User: What surface does this nanobody cover on its target, a DUF4377 domain-containing protein from Bizionia?

Target: MKLENILFGLIVLITFSCSHTDATIMYIANEQVDCVGVSPQKCMQIKFNSQDDWTFYYGQIEGFTFETGYYYKLSVSKETMANPPADASSIKYTLVEILEKSTTAID

Starting nanobody: DVQLVESGGGLVHPGGSLRLSCAASGRTSSINAMGWFRQAPGKDREFVAAILLKTEQTYYADSVQGRFTISRDNDKNSVYLQMNSLKPEDTAVYYCAAIVGPYISVYEGFYDYWGRGTQVTVSS

Here is the predicted structure of the unmutated complex.
């Protein structure tokens, strides 16, 4: 019996996926809505849990381009900005990964 | 119904700090954003700061940016306004306000519920 077969089994057990402990799931609805905030704009509609109601998201998600007609499930990271512009949020969300993109609602 | 009660106002020297609190009670599960407005004698009420409770996105008036911080506690029914480096022009009655809809705004007309206000006086 060759020793390599035993070592092969141990190597498989050591592998694991990357950690996203500072990332969170964000769901995005398939259309934007008119909103105001500081000034008239278009807002994405977002939620952090599939069971939540939609809420408006103001501004952009860094690294993400919204396309009307698609629902999204994203992994995003959250950062507090030290010196935001006066008319901008102090919180920045950045795209980590598009987990799903669909023409129908995502659970 | 939603009821908002402000506290933490008072008299403070220029350069000092105060922390305002706003406690929400009643049907609070429908509140999506909370904010602070202020009104000095003889002036219109003006926007100070607001927070969208779910995303924690925050907005500040130019006149308070970098000096004031809006925050919420973990129980989601209270917001705070930490006011640092206070100036005489910050003297006003400060009002807590809440939005039920899925949005936030710097415009007072969007706010559904209002507190009675708390006086902040900055005087040497």
């Amino acid at each position: 019996m060759k020793l390599e077969n035993i070592l092969f089994g141990l190597i498989v057990l050591i592998t694991f996926s990357c950690s996203h402990t500072d990332a969170t799931i964000m769901y995005i609805a398939n259309e934007q809505v008119d909103c105001v905030g500081v000034s008239p704009q278009k807002c994405m509609q977002i939620k952090f849990n599939s069971q939540d109601d939609w809420t408006f998201y103001y501004g952009q998600i860094e690294g993400f381009t919204f396309e009307t007609g698609y629902y999204y499930k994203l992994s995003v990271s959250k950062e507090t900005m030290a010196n935001p512009p006066a008319d901008a949020s102090s919180i920045k969300y950045t795209l980590v990964e598009i987990l799903e993109k669909s023409t129908t609602a995502i659970d | 119904d939603v009821q908002l009660v402000e506290s933490g106002g008072g008299l403070v020297h220029p350069g000092g700090s105060l922390r305002l609190s706003c406690a929400a009670s009643g049907r609070t599960s429908s509140i999506n954003a909370m904010g602070w407005f202020r009104q000095a004698p003889g002036k219109d009420r003006e926007f100070v700061a607001a927070i969208l409770l779910k995303t924690e996105q925050t907005y500040y008036a130019d006149s308070v940016q970098g000096r004031f911080t809006i925050s919420r506690d973990n129980d989601k029914n209270s917001v705070y306004l930490q006011m640092n480096s206070l100036k005489p022009e910050d003297t006003a009655v400060y009002y807590c306000a809440a939005i039920v809809g899925p949005y936030i705004s710097v415009y007072e007309g969007f706010y559904d519920y209002w507190g009675r206000g708390t006086q902040v006086t900055v005087s040497s």

Model: It covers several strands and adjoining loops. CDR3 lies against the target's Val36 to Val38, Phe56 and Tyr58, while CDR2 reaches from the target's Thr55 to Lys78 and Tyr93. Numbering is sequential along each chain, with no antibody scheme. All structures and effects on binding here are computed, not measured.

User: Does Ser105→Gly in CDR3 increase binding, decrease it or leave it unchanged?

Model: Predicted binding decreases. Serine only grazes the target's Gly37, yet the variant cannot be placed reliably. Glycine may make the loop too flexible.

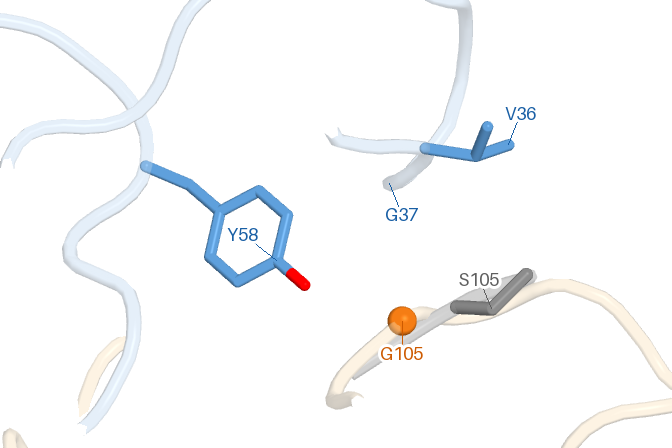
Ser105→Gly near the target's Val36, Gly37 and Tyr58, with the old side chain gray, the new orange and target residues blue. Each close-up shows one of several predicted models, with close polar atoms joined by dashes; the text counts only contacts that most of the models share.

User: How does Pro102→Asn in CDR3 affect the favourability of binding?

Model: It goes down in the prediction. Proline rests on the target's Phe56, and its backbone hydrogen-bonds to that residue and the target's Thr55. Asparagine yields no dependable pose, perhaps because proline's ring holds this backbone in shape.

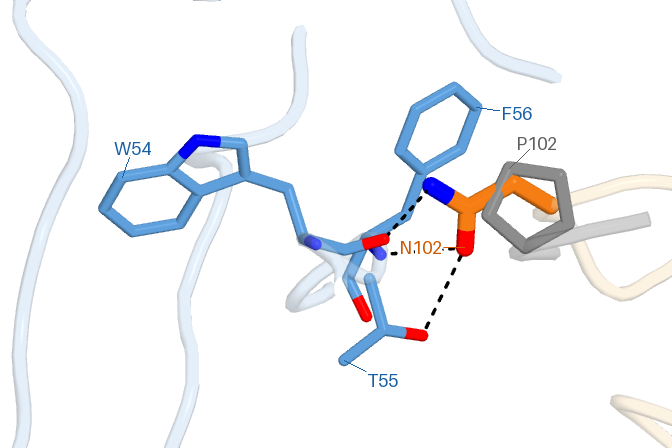
Pro102→Asn beside the target's Trp54, Thr55 and Phe56.

User: How does Val106→Tyr in CDR3 compare with the working design?

Model: It is predicted to underperform. Valine pairs backbones with the target's Gly37 and sits against its Val38. With tyrosine the pose becomes uncertain, suggesting too little room for a ring.

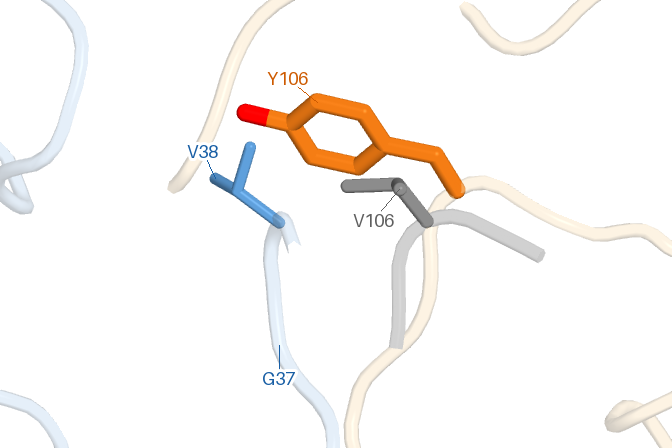
Val106→Tyr beside the target's Gly37 and Val38.

User: Does Lys54→Arg in CDR2 gain or lose affinity?

Model: It gains predicted affinity and joins the working design. Both side chains lie against the target's Thr55, and the binder's Thr58 adds a hydrogen bond to the target's Ser90 backbone. Arginine's broad, charged tip may suit the nearby target Asp52 and Asp53, though no salt bridge appears.

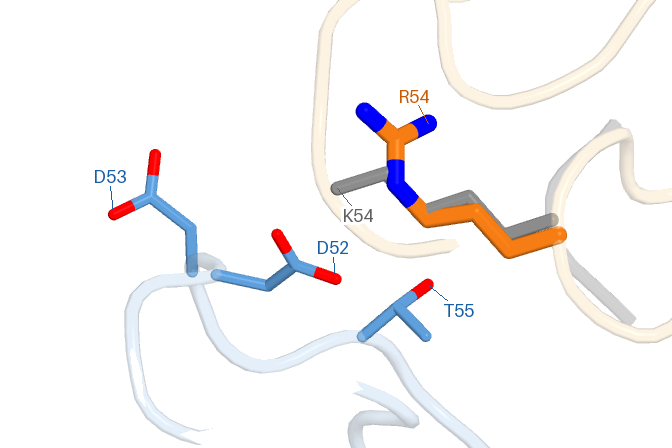
Lys54→Arg near the target's Asp52, Asp53 and Thr55.

User: With Arg54 in place, what is the impact of Ser105→Gly?

Model: Strongly negative, the prediction says. The light touch on the target's Gly37 again gives way to an unresolved pose, so arginine does not compensate.

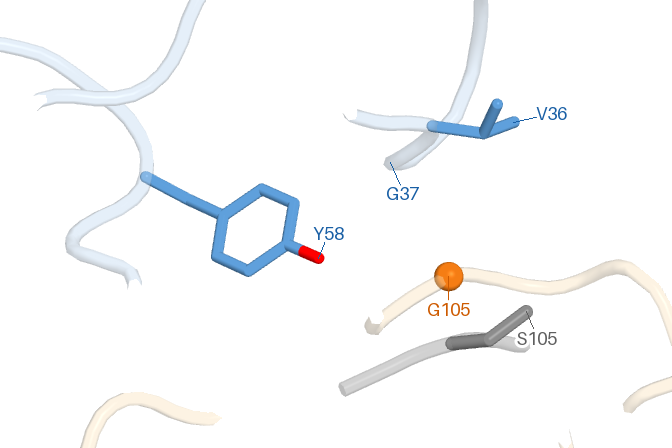
Ser105→Gly near the target's Val36, Gly37 and Tyr58.

User: How would you classify the effect of Ile104→Ser in CDR3?

Model: As a large predicted decrease in binding. Isoleucine leans on the target's Tyr58 and hydrogen-bonds to it through the backbone. The serine variant finds no trustworthy placement, probably because a small polar group cannot cover that ring.

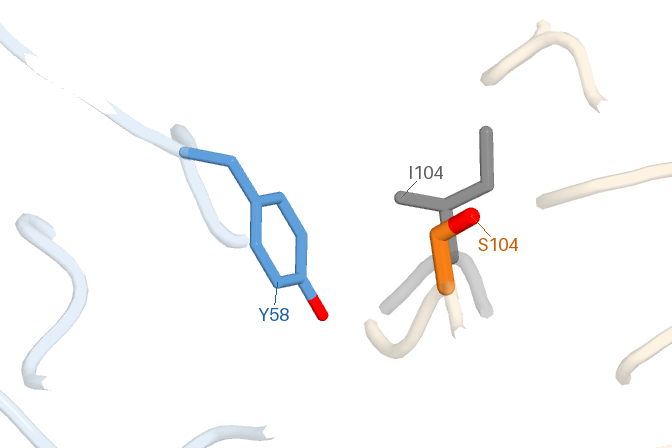
Ile104→Ser beside the target's Tyr58.

User: What does Pro102→Asn do to favourability on this background?

Model: Computed favourability falls steeply. Here proline nestles against both Thr55 and Phe56 of the target, with backbone bonds to each. Asparagine again leaves the pose undetermined.

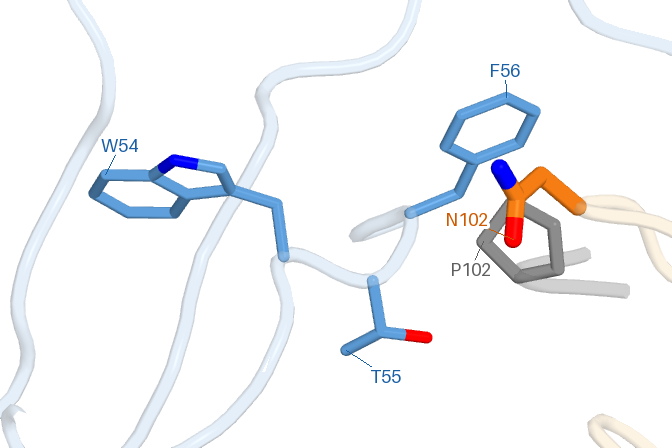
Pro102→Asn beside the target's Trp54, Thr55 and Phe56.

User: How does Leu52→Asn in CDR2 measure up?

Model: It is expected to outperform the working design, and is carried forward. Leucine's contact with the target's Tyr58 is exchanged for a hydrogen bond to the target's Thr55. That polar pairing seems to outweigh the losses: the binder's Thr55 leaves the target's Phe48, and the binder's Thr58 drops its bond to the target's Ser90 backbone.

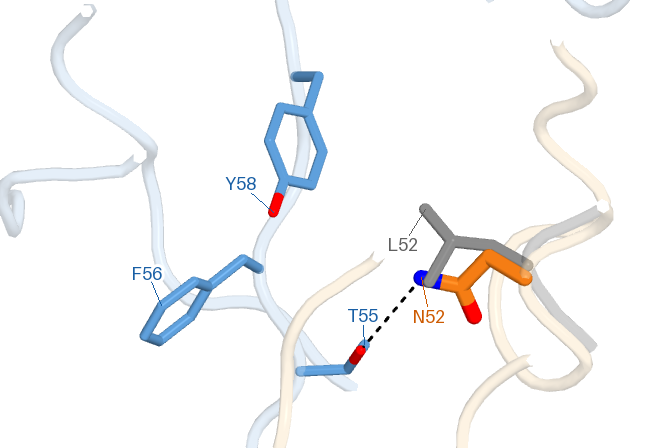
Leu52→Asn among the target's Thr55, Phe56 and Tyr58.

User: Is affinity gained or lost with Ser105→Lys?

Model: Much predicted affinity is lost. Where serine skims the target's Gly37, lysine gives no credible pose. As glycine also fares poorly, this turn may need a small residue that still restrains the backbone.

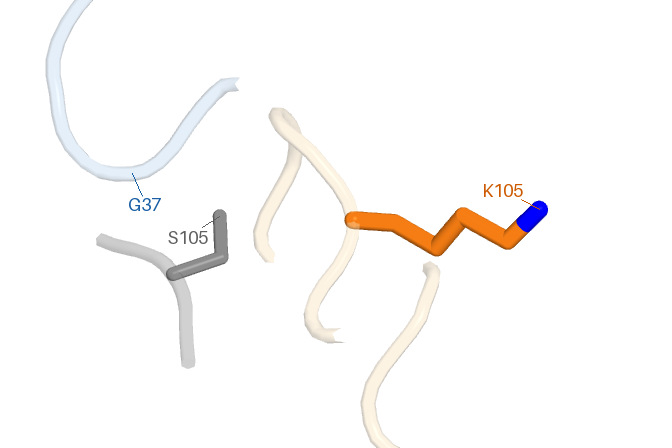
Ser105→Lys near the target's Gly37, with the variant laid onto the earlier design's pose.

User: How would you describe the impact of Ile104→Leu?

Model: Strongly positive in the prediction, so the working design takes Leu104. Leucine keeps the backbone bond and side-chain contact with the target's Tyr58. The binder's Gln57, Tyr59 and Pro102 also settle against the target's Tyr58, Gly37 and Thr55, respectively. Moving the branch away from the backbone may let both loops sit closer.

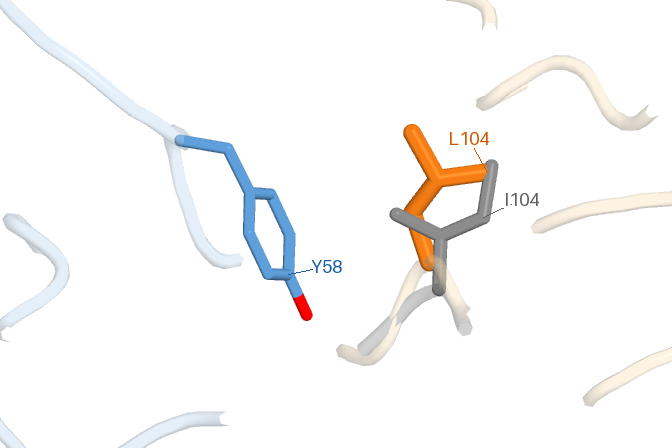
Ile104→Leu beside the target's Tyr58.

User: Which way does Tyr59→Asp in CDR2 move binding?

Model: Modelled binding decreases. Tyrosine covers the target's Gly37 and Val38, whereas aspartate just brushes Val38. A short, charged group is probably a poor cover for this nonpolar patch.

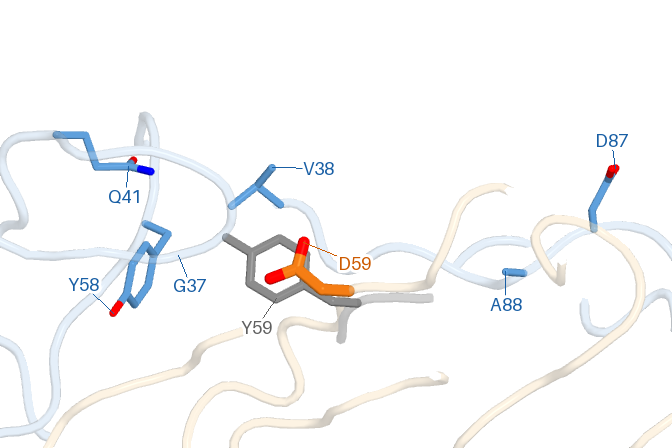
Tyr59→Asp near the target's Gly37, Val38 and Asp87.

User: How is favourability affected by Tyr107→Phe in CDR3?

Model: It is predicted to be about the same, and Tyr107 stays. The ring still lies on the target's Val36 and Val38. The hydrogen bond to the Val38 backbone goes, while the binder's Phe110 gains contact with Val36. The ring seems to matter more than the hydroxyl.

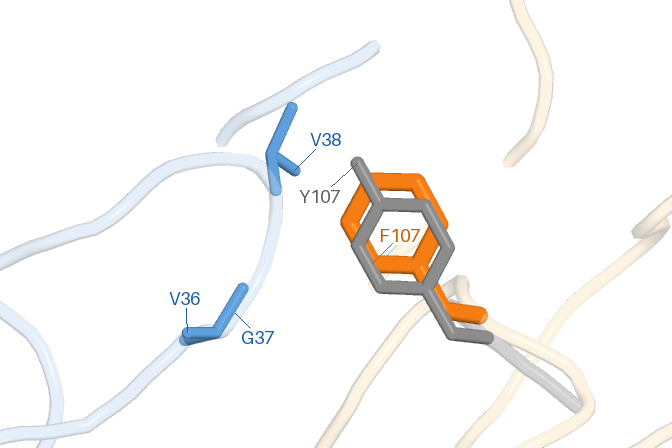
Tyr107→Phe beside the target's Val36, Gly37 and Val38.

User: How does Leu104→Tyr fare against the working design?

Model: It is expected to underperform. Tyrosine retains leucine's contacts with the target's Tyr58, and the binder's Phe110 meets the target's Val36. However, the binder's Asn52, Thr55 and Gln57 lose their respective bond or packing with the target's Thr55, Ile46 and Tyr58. The larger ring may nudge CDR2 away.

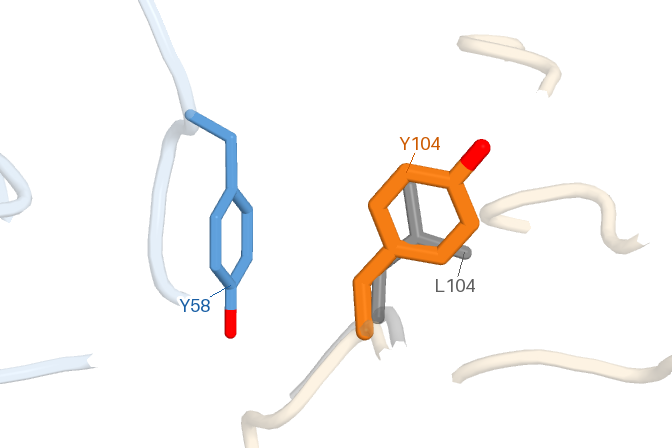
Leu104→Tyr beside the target's Tyr58.

User: What happens to affinity with Val106→Phe?

Model: Predicted affinity drops sharply. Phenylalanine touches the target's Gly37 and Val38 but loses valine's backbone bond to Gly37. The binder's Tyr59 shifts from Gly37 toward the target's Ala88 and Ser89, and the binder's Glu56 and Gln57 lose packing too. As with tyrosine here, bulk is the likely cause.

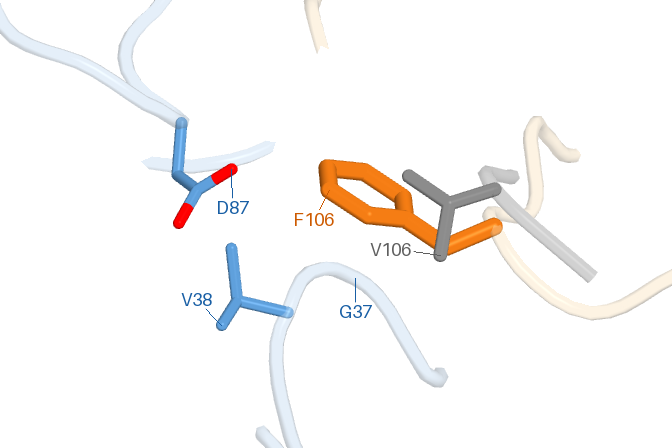
Val106→Phe near the target's Gly37, Val38 and Asp87.

User: What impact does Phe110→Lys in CDR3 have?

Model: A negative one, by prediction. Phenylalanine only grazes the target's Val36, and lysine makes no lasting contact. The binder's Val106 loses its backbone bond to the target's Gly37, and the binder's Pro102 and Tyr107 lose some packing, so the ring may brace CDR3.

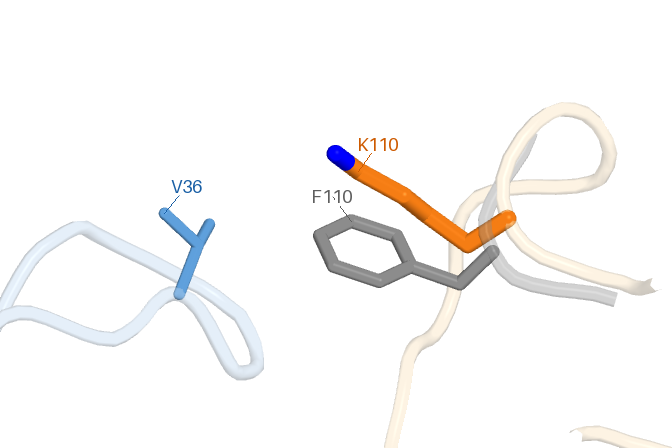
Phe110→Lys near the target's Val36.

User: Does Thr58→Gly in CDR2 raise or lower binding?

Model: It greatly lowers computed binding. Threonine lightly touches the target's Ser89, while glycine forms backbone hydrogen bonds with the target's Ser90. But the binder's Tyr59 slides off the target's Gly37 toward Ala88 and Ser89, and the binder's Pro102 and Tyr107 lose some packing. Added flexibility may buy local bonds at the expense of overall fit.

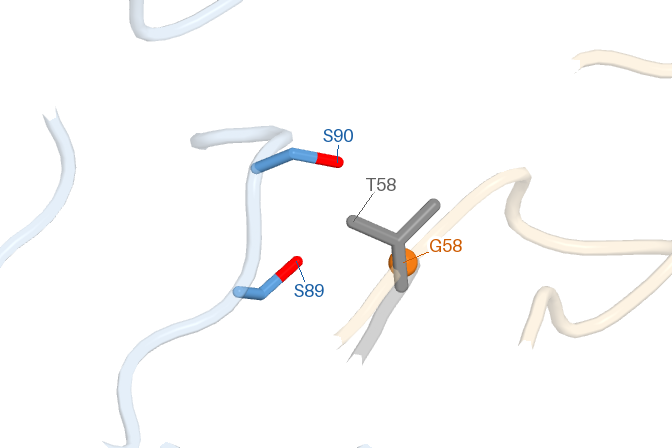
Thr58→Gly beside the target's Ser89 and Ser90.

User: And how does favourability respond to Thr58→Glu?

Model: It is essentially unaffected in the prediction, so Thr58 stays. A faint touch becomes hydrogen bonds to the target's Ser89 and Ser90, while the binder's Glu56 loses contact with the target's Ile91. These changes may cancel.

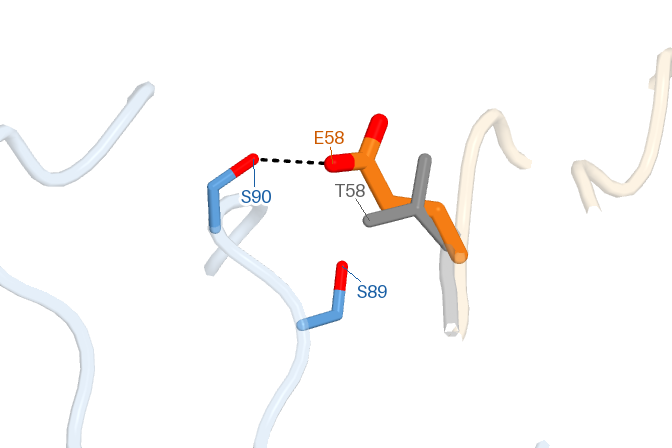
Thr58→Glu beside the target's Ser89 and Ser90.

User: Which design comes out best overall?

Model: The one carrying Lys54→Arg, Leu52→Asn and Ile104→Leu. It is predicted to bind far better than the start, with a confidently modelled interface.

Final nanobody: DVQLVESGGGLVHPGGSLRLSCAASGRTSSINAMGWFRQAPGKDREFVAAINLRTEQTYYADSVQGRFTISRDNDKNSVYLQMNSLKPEDTAVYYCAAIVGPYLSVYEGFYDYWGRGTQVTVSS

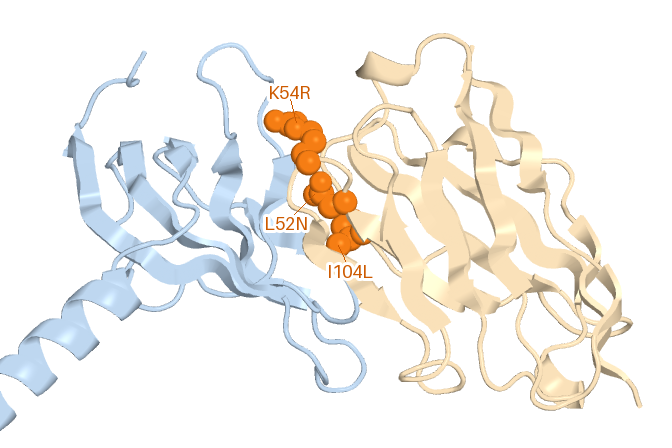
The whole final complex, with the target pale blue, the binder pale orange and side chains that differ from the start as orange spheres.

User: What does this target want from a binder?

Model: The predictions favor nonpolar contacts anchored by backbone hydrogen bonds. In CDR3, that means rigid Pro102 on the target's Thr55 and Phe56, medium-sized Leu104 on its Tyr58, and compact Val106 at its Gly37 and Val38. The target's Val36 to Val38 stretch suits aromatic rings at binder positions 59 and 107, with Ser105 and Phe110 apparently supporting the loop.

In CDR2, they favor polar Asn52 and long, basic Arg54 around the target's Thr55, with Arg54 also bonding to the target's Asp53 backbone in the final model. The binder's Asn32, Thr55, Gln57 and Tyr103 also make contacts, and its Glu56 forms a salt bridge with the target's Lys78, but none of these is varied.

In the binder, the predictions argue against glycine at 58 or 105, asparagine at 102, serine or tyrosine at 104, rings at 106, aspartate at 59, and lysine at 105 or 110. Extra hydrogen bonds appear to help only when the surrounding fit largely survives.